# Mutational analysis of a minibinder against a GntR family regulator

The target is a transcriptional regulator-like protein of the GntR family, from Bacillales.

Target sequence: MTMDFSRDKPIYSQLVDRICGDILKGQILLGDRLPSVREYAVETGVNVNTVQRVYKELEAMNITETKRGQGTFITTNEERIEGLRDDMKNKLAESFLTSIEALGFSKEEMLVVLKNKA

Starting binder sequence: SEERRRARLRKEIRRLEEAIARNERELEEVEARGGSRADRRRIRALEAVIDALDFALNDAQKEL

The two are predicted to dock like this:
């Protein structure tokens, strides 16, 4: 099945974010085996070489480990996953601050807006 | 006809997949070369091309 992707970011980075999000939401558990590159390419409708880049990036982030002959597994390092949680929150905060600065909004005024929406 | 349309789409999908593979191979080769200014420019160009091809492939698959 083909997935919908935002035009604002490369597809491979969106897949990285989705996998990381699934881990943080508990949809993928520590120590789980990920689908093979080919299986994931079929599932997402994304080119196998782009999926290879996704898996390479996850391993570079120390979120996954490839065990030769067995596949790619989510780390069992709980501290790394807590770090991932913080990393993703900071990434979103930095993107948000950049966006509001571009429109001339202060952080302080946007904190009020966020408090009222929650 | 619908059959001819799908045949054209499948052919285009194959061409896009091959183009992605070629550009990914070159990207890996350039990344291995150690990062001159020319290499960094080529990396950015290859990344932009691959990104565009990924979206074109996704679009074509949705029309199939």
């Amino acid at each position: 099945m083909t997935m919908d992707f935002s035009r604002d970011k490369p597809i491979y980075s969106q897949l990285v974010d989705r996998i990381c999000g699934d881990i943080l939401k508990g949809q993928i558990l520590l120590g789980d085996r990920l689908p093979s590159v080919r299986e994931y390419a079929v599932e997402t409708g994304v080119n196998v070489n782009t999926v290879q880049r996704v898996y390479k990036e996850l391993e570079a982030m120390n979120i996954t480990e490839t065990k030769r002959g067995q596949g790619t597994f989510i780390t069992t390092n709980e501290e790394r996953i807590e770090g991932l949680r913080d990393d993703m929150k900071n990434k979103l905060a930095e993107s948000f601050l950049t966006s509001i600065e571009a429109l001339g909004f202060s952080k302080e005024e946007m904190l009020v807006v966020l408090k009222n929406k929650a | 006809s619908e059959e001819r349309r799908r045949a054209r789409l499948r052919k285009e999908i194959r061409r896009l997949e091959e183009a992605i593979a070629r550009n990914e191979r070159e990207l890996e080769e350039v990344e291995a070369r150690g990062g001159s200014r020319a290499d960094r420019r080529r990396i950015r160009a290859l990344e932009a091309v691959i990104d565009a091809l990924d979206f074109a492939l996704n679009d074509a698959q949705k029309e199939l």

All structures and binding effects described here are computed predictions, and none has been measured.

1. The first mutant carries Q61->E in helix 2 of the binder, where Q61 hydrogen-bonds to the backbone of target G45. Put simply, the mutation is predicted to make the binder hold the target less tightly. The mutant cannot be placed on the target with confidence, so its contacts are unknown. Glutamate lacks the amide hydrogens of glutamine and may be unable to keep the backbone bond. The starting design remains the parent, the best design so far and the basis of the next mutant.

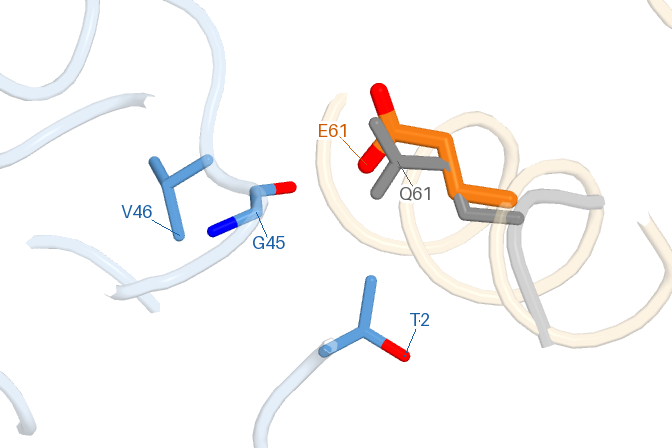
Q61->E is shown near target T2, G45 and V46, with the old side chain in gray, the new one in orange and target residues in blue. Each close-up shows one of several predicted models, with close polar atoms joined by dashes; the description keeps to bonds found in a majority of the models.

2. E24->V replaces a helix 1 glutamate that lies against target N49 and forms a salt bridge with target R53. In terms of predicted binding, this is a large improvement over the parent. The valine contacts both target residues, and binder L27 now also meets R53. A compact nonpolar side chain probably lets the helix settle against the hydrocarbon stem of the arginine, more than repaying the lost salt bridge. E24->V is carried forward.

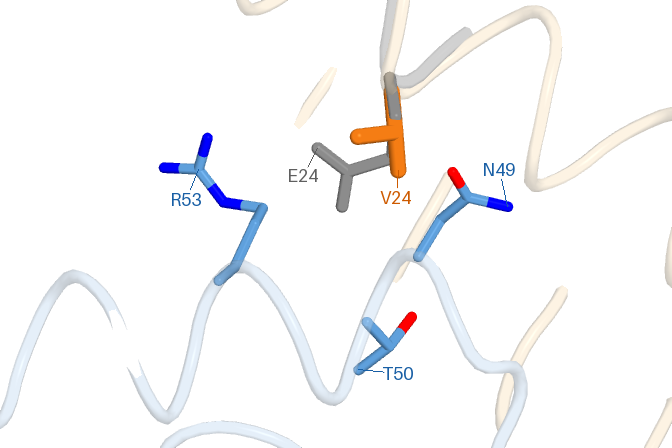
E24->V is shown with target N49, T50 and R53.

3. A21->Y and K62->L are made together. Binder A21, in helix 1, only grazes target N49, while K62, in helix 2, forms a salt bridge with target D4. If both are applied, binding is expected to fall sharply. Y21 rests against target N49 and L62 against target T2, but the salt bridge is gone, as are the contacts of binder V24 with target R53 and binder Q61 with target T2. Either the lost charge pair or the bulk of the tyrosine could be responsible, and the parent is kept.

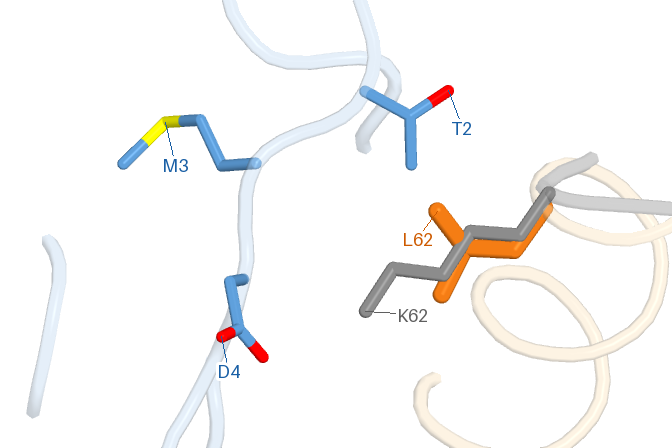
K62->L is shown with target T2, M3 and D4.

4. D59->H changes a helix 2 aspartate that pairs with target R7. With this mutation, the modelled binder appears to bind far less tightly. The histidine makes no lasting contact with the target. Since histidine is mostly uncharged at neutral pH, the likely cause is the removal of a negative partner for R7. D59 is retained.

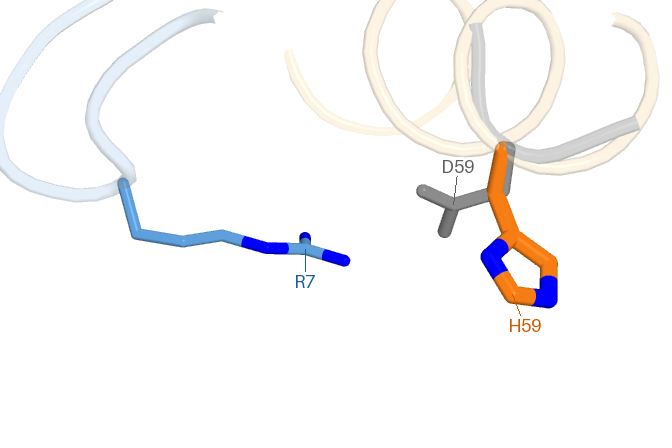
D59->H is shown with target R7.

5. E28->F exchanges a helix 1 glutamate, salt-bridged to target K56, for an aromatic residue. The predicted outcome is a more stable complex. The ring lies against target Q52, R53 and K56, and binder E31 takes over the salt bridge to K56. Target R53 also gains a contact with binder I50 and a salt bridge with binder D51. The long target side chains seem to offer a surface for the ring while their charged tips find other partners. This mutant becomes the parent.

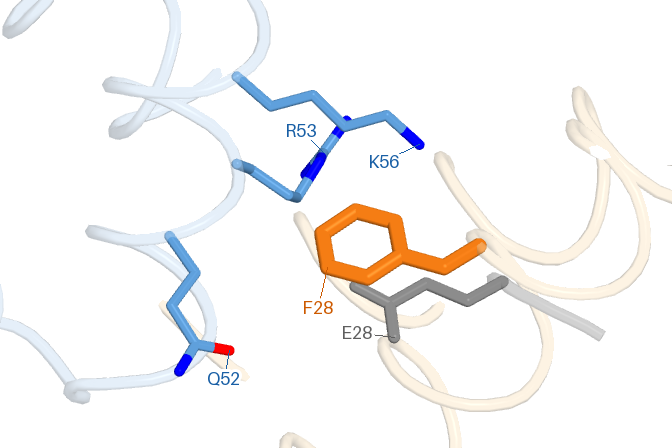
E28->F is shown with target Q52, R53 and K56.

6. V24->N is combined with K62->H. In the parent, V24 touches target N49 and R53, and K62 touches target T2 while pairing with target D4. Put simply, the two mutations are predicted to loosen the binder's hold. N24 reaches only N49, and H62 stays against T2 but trades the salt bridge for a hydrogen bond to D4. Binder L27 and F28 lose target R53, and F28 also loses target Q52. A polar residue at position 24 may unsettle this nonpolar cluster, although the charge lost at position 62 could also contribute. Neither mutation is kept.

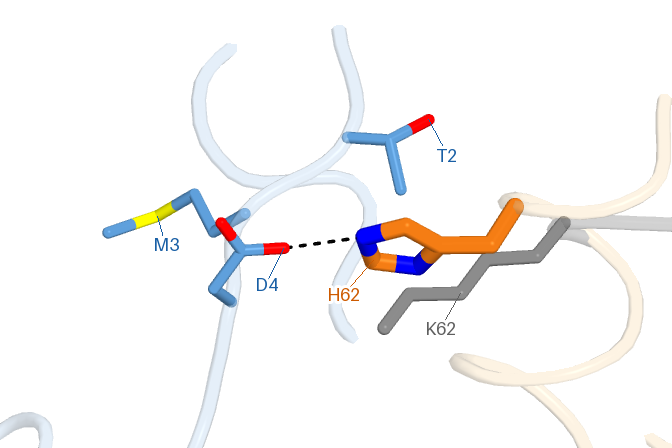
K62->H is shown with target T2, M3 and D4.

7. I20->Y and L27->R alter two helix 1 residues that contact target N47 and R53, respectively. In terms of computed binding, the pair is a large step backward from the parent. Y20 meets target N49 instead of N47, and R27 brings a positive charge close to R53. Binder V24 loses both its target contacts, and F28 loses target Q52. New hydrogen bonds from binder E17 and N58 to target N47, and a contact between N58 and target I11, do not compensate. Repulsion and added bulk are both plausible causes, and the parent stands.

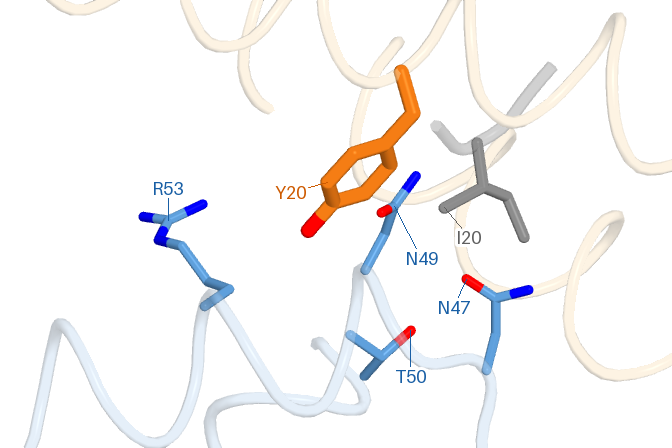
I20->Y is shown with target N47, N49, T50 and R53.

8. E17->A and F28->Y also lie in helix 1, where E17 just brushes target N47 and F28 covers target Q52, R53 and K56. If these mutations are applied, predicted binding goes down. A17 remains at the fringe of N47, while Y28 keeps R53 and K56 but not Q52, and binder I50 parts from R53. The contacts suggest that the added hydroxyl disturbs the seating of the ring, though an effect of the alanine cannot be excluded. The parent is unchanged.

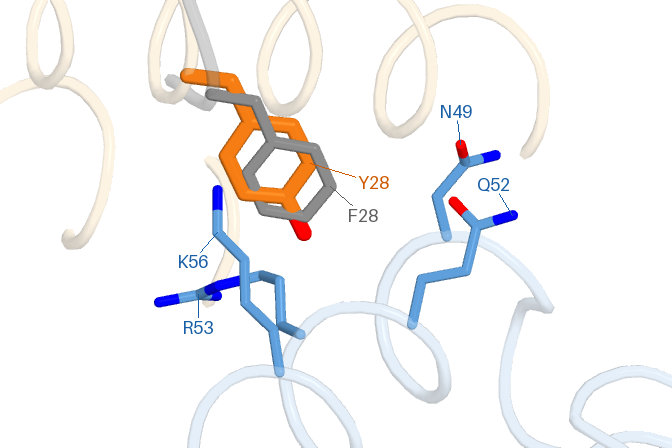
F28->Y is shown with target N49, Q52, R53 and K56.

9. F28->Y is next paired with D51->V. Binder F28 contacts target Q52, R53 and K56, and D51, in helix 2, touches target P10 and forms a salt bridge with R53. With both mutations, the modelled binder appears to bind much less tightly. Y28 retains only K56 and V51 only P10, and binder V24, L27 and I50 all lose R53. The loss exceeds that of the previous mutant, which hints that D51 helps hold the arginine in place, but D51->V is not tested alone. Both mutations are discarded.

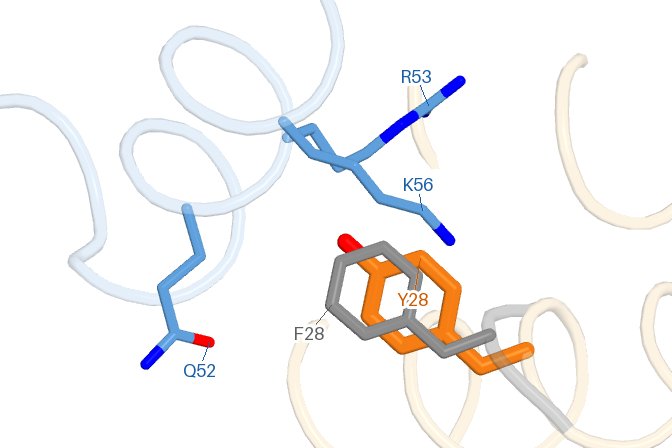
F28->Y is shown with target Q52, R53 and K56.

10. D54->L replaces a helix 2 aspartate that sits against target I11 and T50 and hydrogen-bonds to T50. The computed outcome is a strongly destabilized complex. No reliable placement is obtained, so the contacts of the leucine cannot be described. Leucine branches much as aspartate does but cannot accept a hydrogen bond, which suggests that the site needs a well-placed polar group. The parent keeps D54.

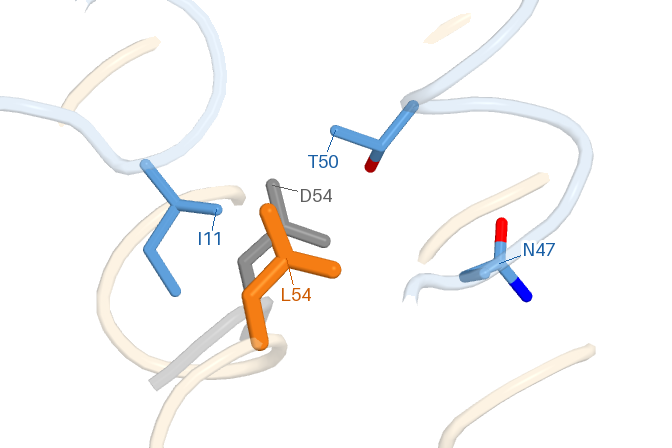
D54->L is shown with target I11, N47 and T50.

11. E31->D and F55->L affect one residue in each helix. Binder E31 pairs with target K56, and F55 nestles among target S6, R7, K9 and I11. Put simply, this mutant is predicted to stick far less tightly. D31 preserves the salt bridge, but L55 reaches only R7, and binder N58 exchanges its hydrogen bond to the backbone of target M3 for a contact with I11. Leucine is probably too small to replace the ring, although the two mutations are not separated. Neither is carried forward.

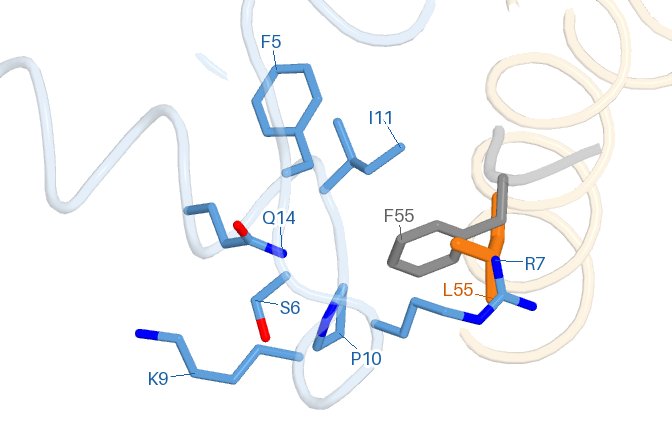
F55->L is shown with target residues including S6, R7, K9 and I11.

12. E47->K reverses the charge of a helix 2 residue that forms a salt bridge with target R53. In terms of predicted binding, it is neither a clear gain nor a clear loss relative to the parent. The lysine makes only glancing contact with R53. This salt bridge seems dispensable, perhaps because binder D51 also pairs with the arginine and a flexible lysine can turn away. The parent keeps E47.

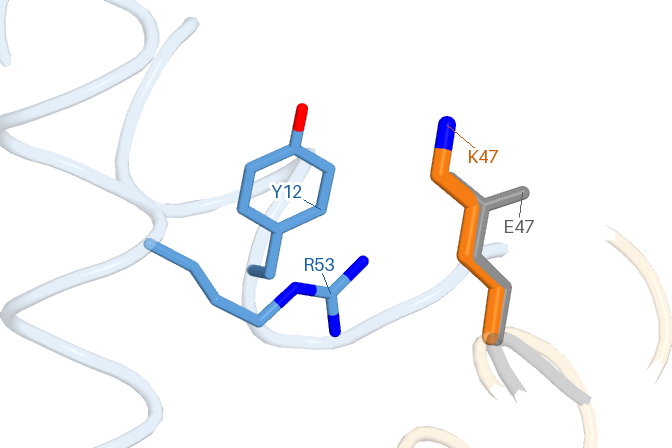
E47->K is shown with target Y12 and R53.

13. V24->M and F28->R change two helix 1 residues that share target R53, with V24 also touching target N49 and F28 also touching target Q52 and K56. If both are applied, binding is expected to decline. M24 contacts only N49, and R28 hydrogen-bonds to that same residue. Binder L27 and I50 lose R53, and binder E31 loses its salt bridge to K56. The long, flexible replacements may enclose R53 less well than valine and phenylalanine do, but their separate effects are unknown. The mutant is set aside.

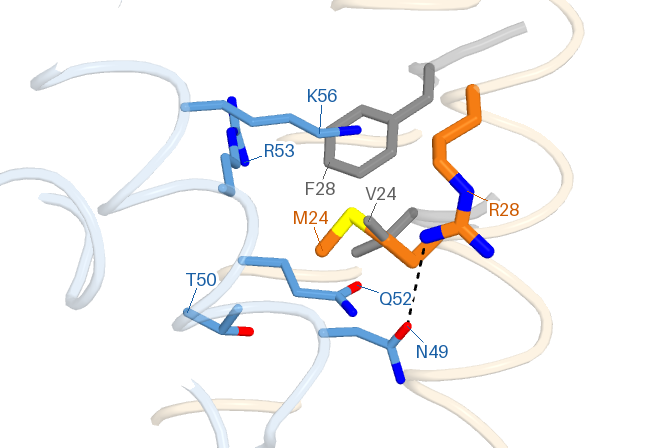
V24->M and F28->R are shown with target N49, T50, Q52, R53 and K56.

14. L27->K substitutes lysine for the helix 1 leucine that leans on target R53. With this mutation, the modelled binder appears to bind less tightly. The lysine places a like charge beside R53, binder V24 and F28 both lose that arginine, and F28 also loses target Q52. As with arginine at this position, repulsion and the loss of a nonpolar contact are the likely explanation. L27 stays in the parent.

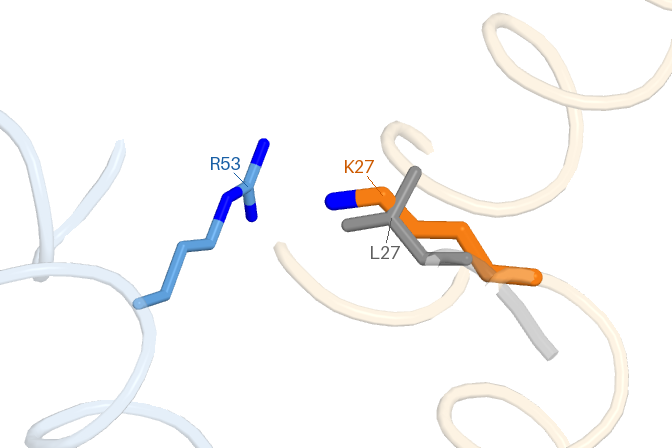
L27->K is shown with target R53.

15. D51->I and N58->V are both in helix 2, where D51 touches target P10 and pairs with target R53, and N58 hydrogen-bonds to the backbone of target M3. The predicted outcome is a much less stable complex. The binder shifts, leaving I51 against target K9 and P10 and V58 scarcely reaching target I11. Binder D54 gains a hydrogen bond to the I11 backbone, but binder K62 approaches the like charge of target R7. Binder I20, V24 and F28 lose target N47, N49 and Q52, respectively. The two polar interactions may help to align the binder, and the parent is retained.

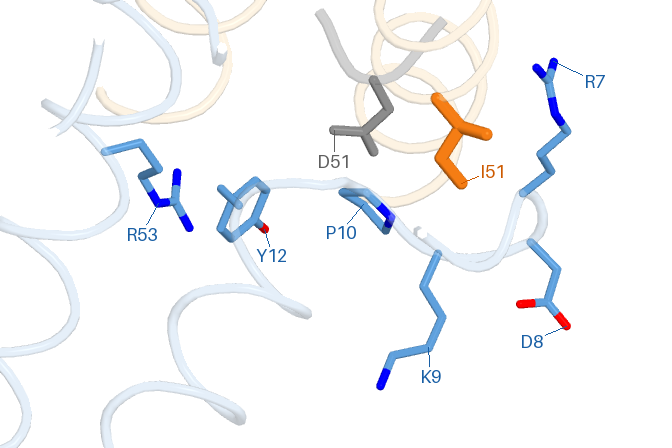
D51->I is shown with target R7, D8, K9, P10, Y12 and R53.

16. I20->K accompanies N58->L. Binder I20 rests against target N47, and N58 bonds to the backbone of target M3. Put simply, these mutations are expected to make the binder hold far less tightly. The modelled complex is too uncertain for its contacts to explain the result. Introducing a charge at a packing position and removing a hydrogen-bonding amide could each be costly. Neither mutation is adopted.

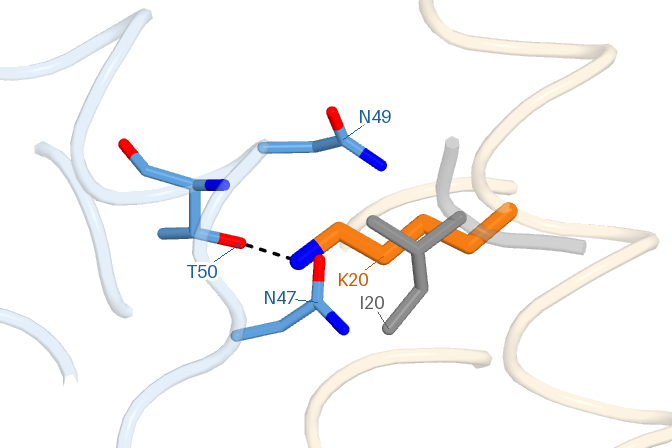
I20->K is shown with target N47, N49 and T50.

17. D51->G and D54->E alter two aspartates a turn apart in helix 2. D51 engages target P10 and R53, while D54 touches target I11 and T50 and hydrogen-bonds to the latter. In terms of computed binding, the mutant falls far behind the parent. G51 has no persistent target contact, and binder I50 loses R53, whereas E54 keeps the contacts of the aspartate and adds a salt bridge to R53. Glycine may weaken the helix as well as removing a side chain, although strain from the longer glutamate is also possible. Both aspartates are kept.

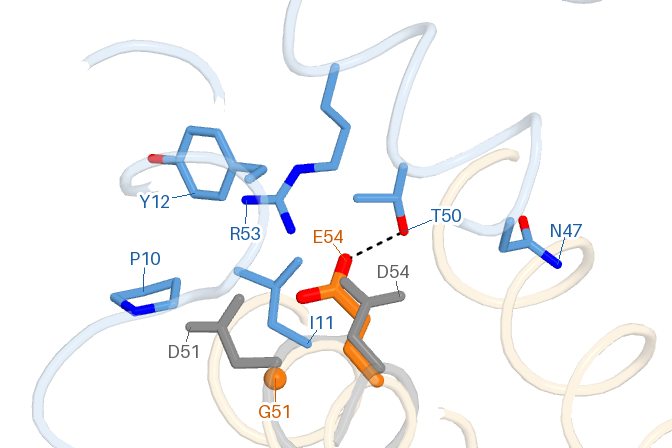
D51->G and D54->E are shown with target P10, I11, Y12, N47, T50 and R53.

18. E17->D and E18->R change adjacent helix 1 residues, of which E17 lightly touches target N47 and E18 makes no sustained target contact. If both are applied, predicted binding goes up. D17 hydrogen-bonds with N47 through both side-chain and backbone interactions, while R18 stays off the interface. The shorter acid plausibly sits at a better distance from N47, but R18 could contribute through overall charge or helix stability. Both mutations are carried forward.

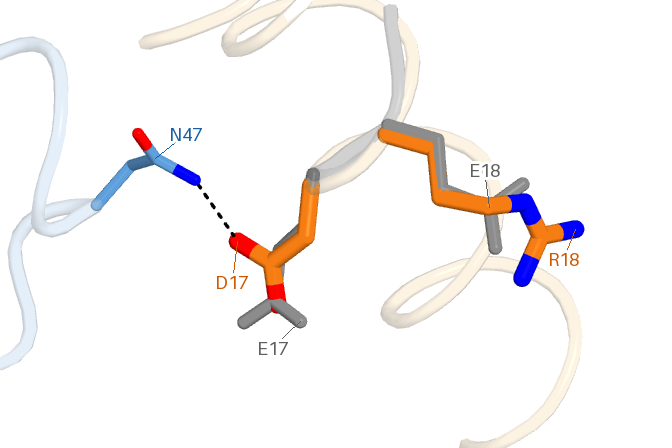
E17->D and E18->R are shown with target N47.

The best design overall carries E17->D, E18->R, E24->V and E28->F. It is predicted to bind far better than the starting design, and its interface is modelled with confidence.

Final binder sequence: SEERRRARLRKEIRRLDRAIARNVRELFEVEARGGSRADRRRIRALEAVIDALDFALNDAQKEL

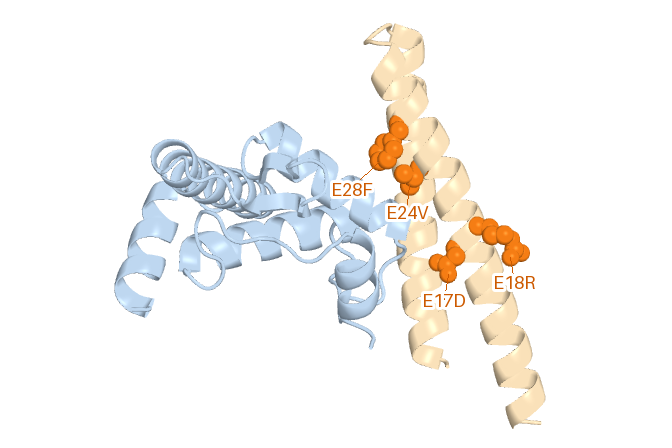
The final complex is shown with the target in pale blue, the binder in pale orange and the side chains that differ from the start as orange spheres.

On helix 1 of the binder, the predictions favor a nonpolar surround for target R53: a compact valine at position 24, leucine at 27 and phenylalanine at 28, supported by I50 from helix 2. Valine and phenylalanine each outperform a salt-bridging glutamate as single mutations. Beside this cluster, the favored design has an acid at position 31 for target K56, and isoleucine at 20 and a short acid at 17 for target N47, although the evidence for these comes only from double mutants.

On helix 2, the predictions favor specific polar partners: aspartate at 54 for target T50, aspartate at 59 for target R7 and glutamine at 61 for the backbone of target G45. Double mutants suggest also keeping binder D51 near target P10 and R53, the F55 ring against target S6, R7, K9 and I11, N58 at the backbone of target M3, and K62 opposite target D4. Binder position 47 tolerates a charge reversal. The changes to avoid, as far as the predictions show, are a positive charge at position 27, substitutions that open the cluster around target R53, and nonpolar replacements for the polar anchors of helix 2.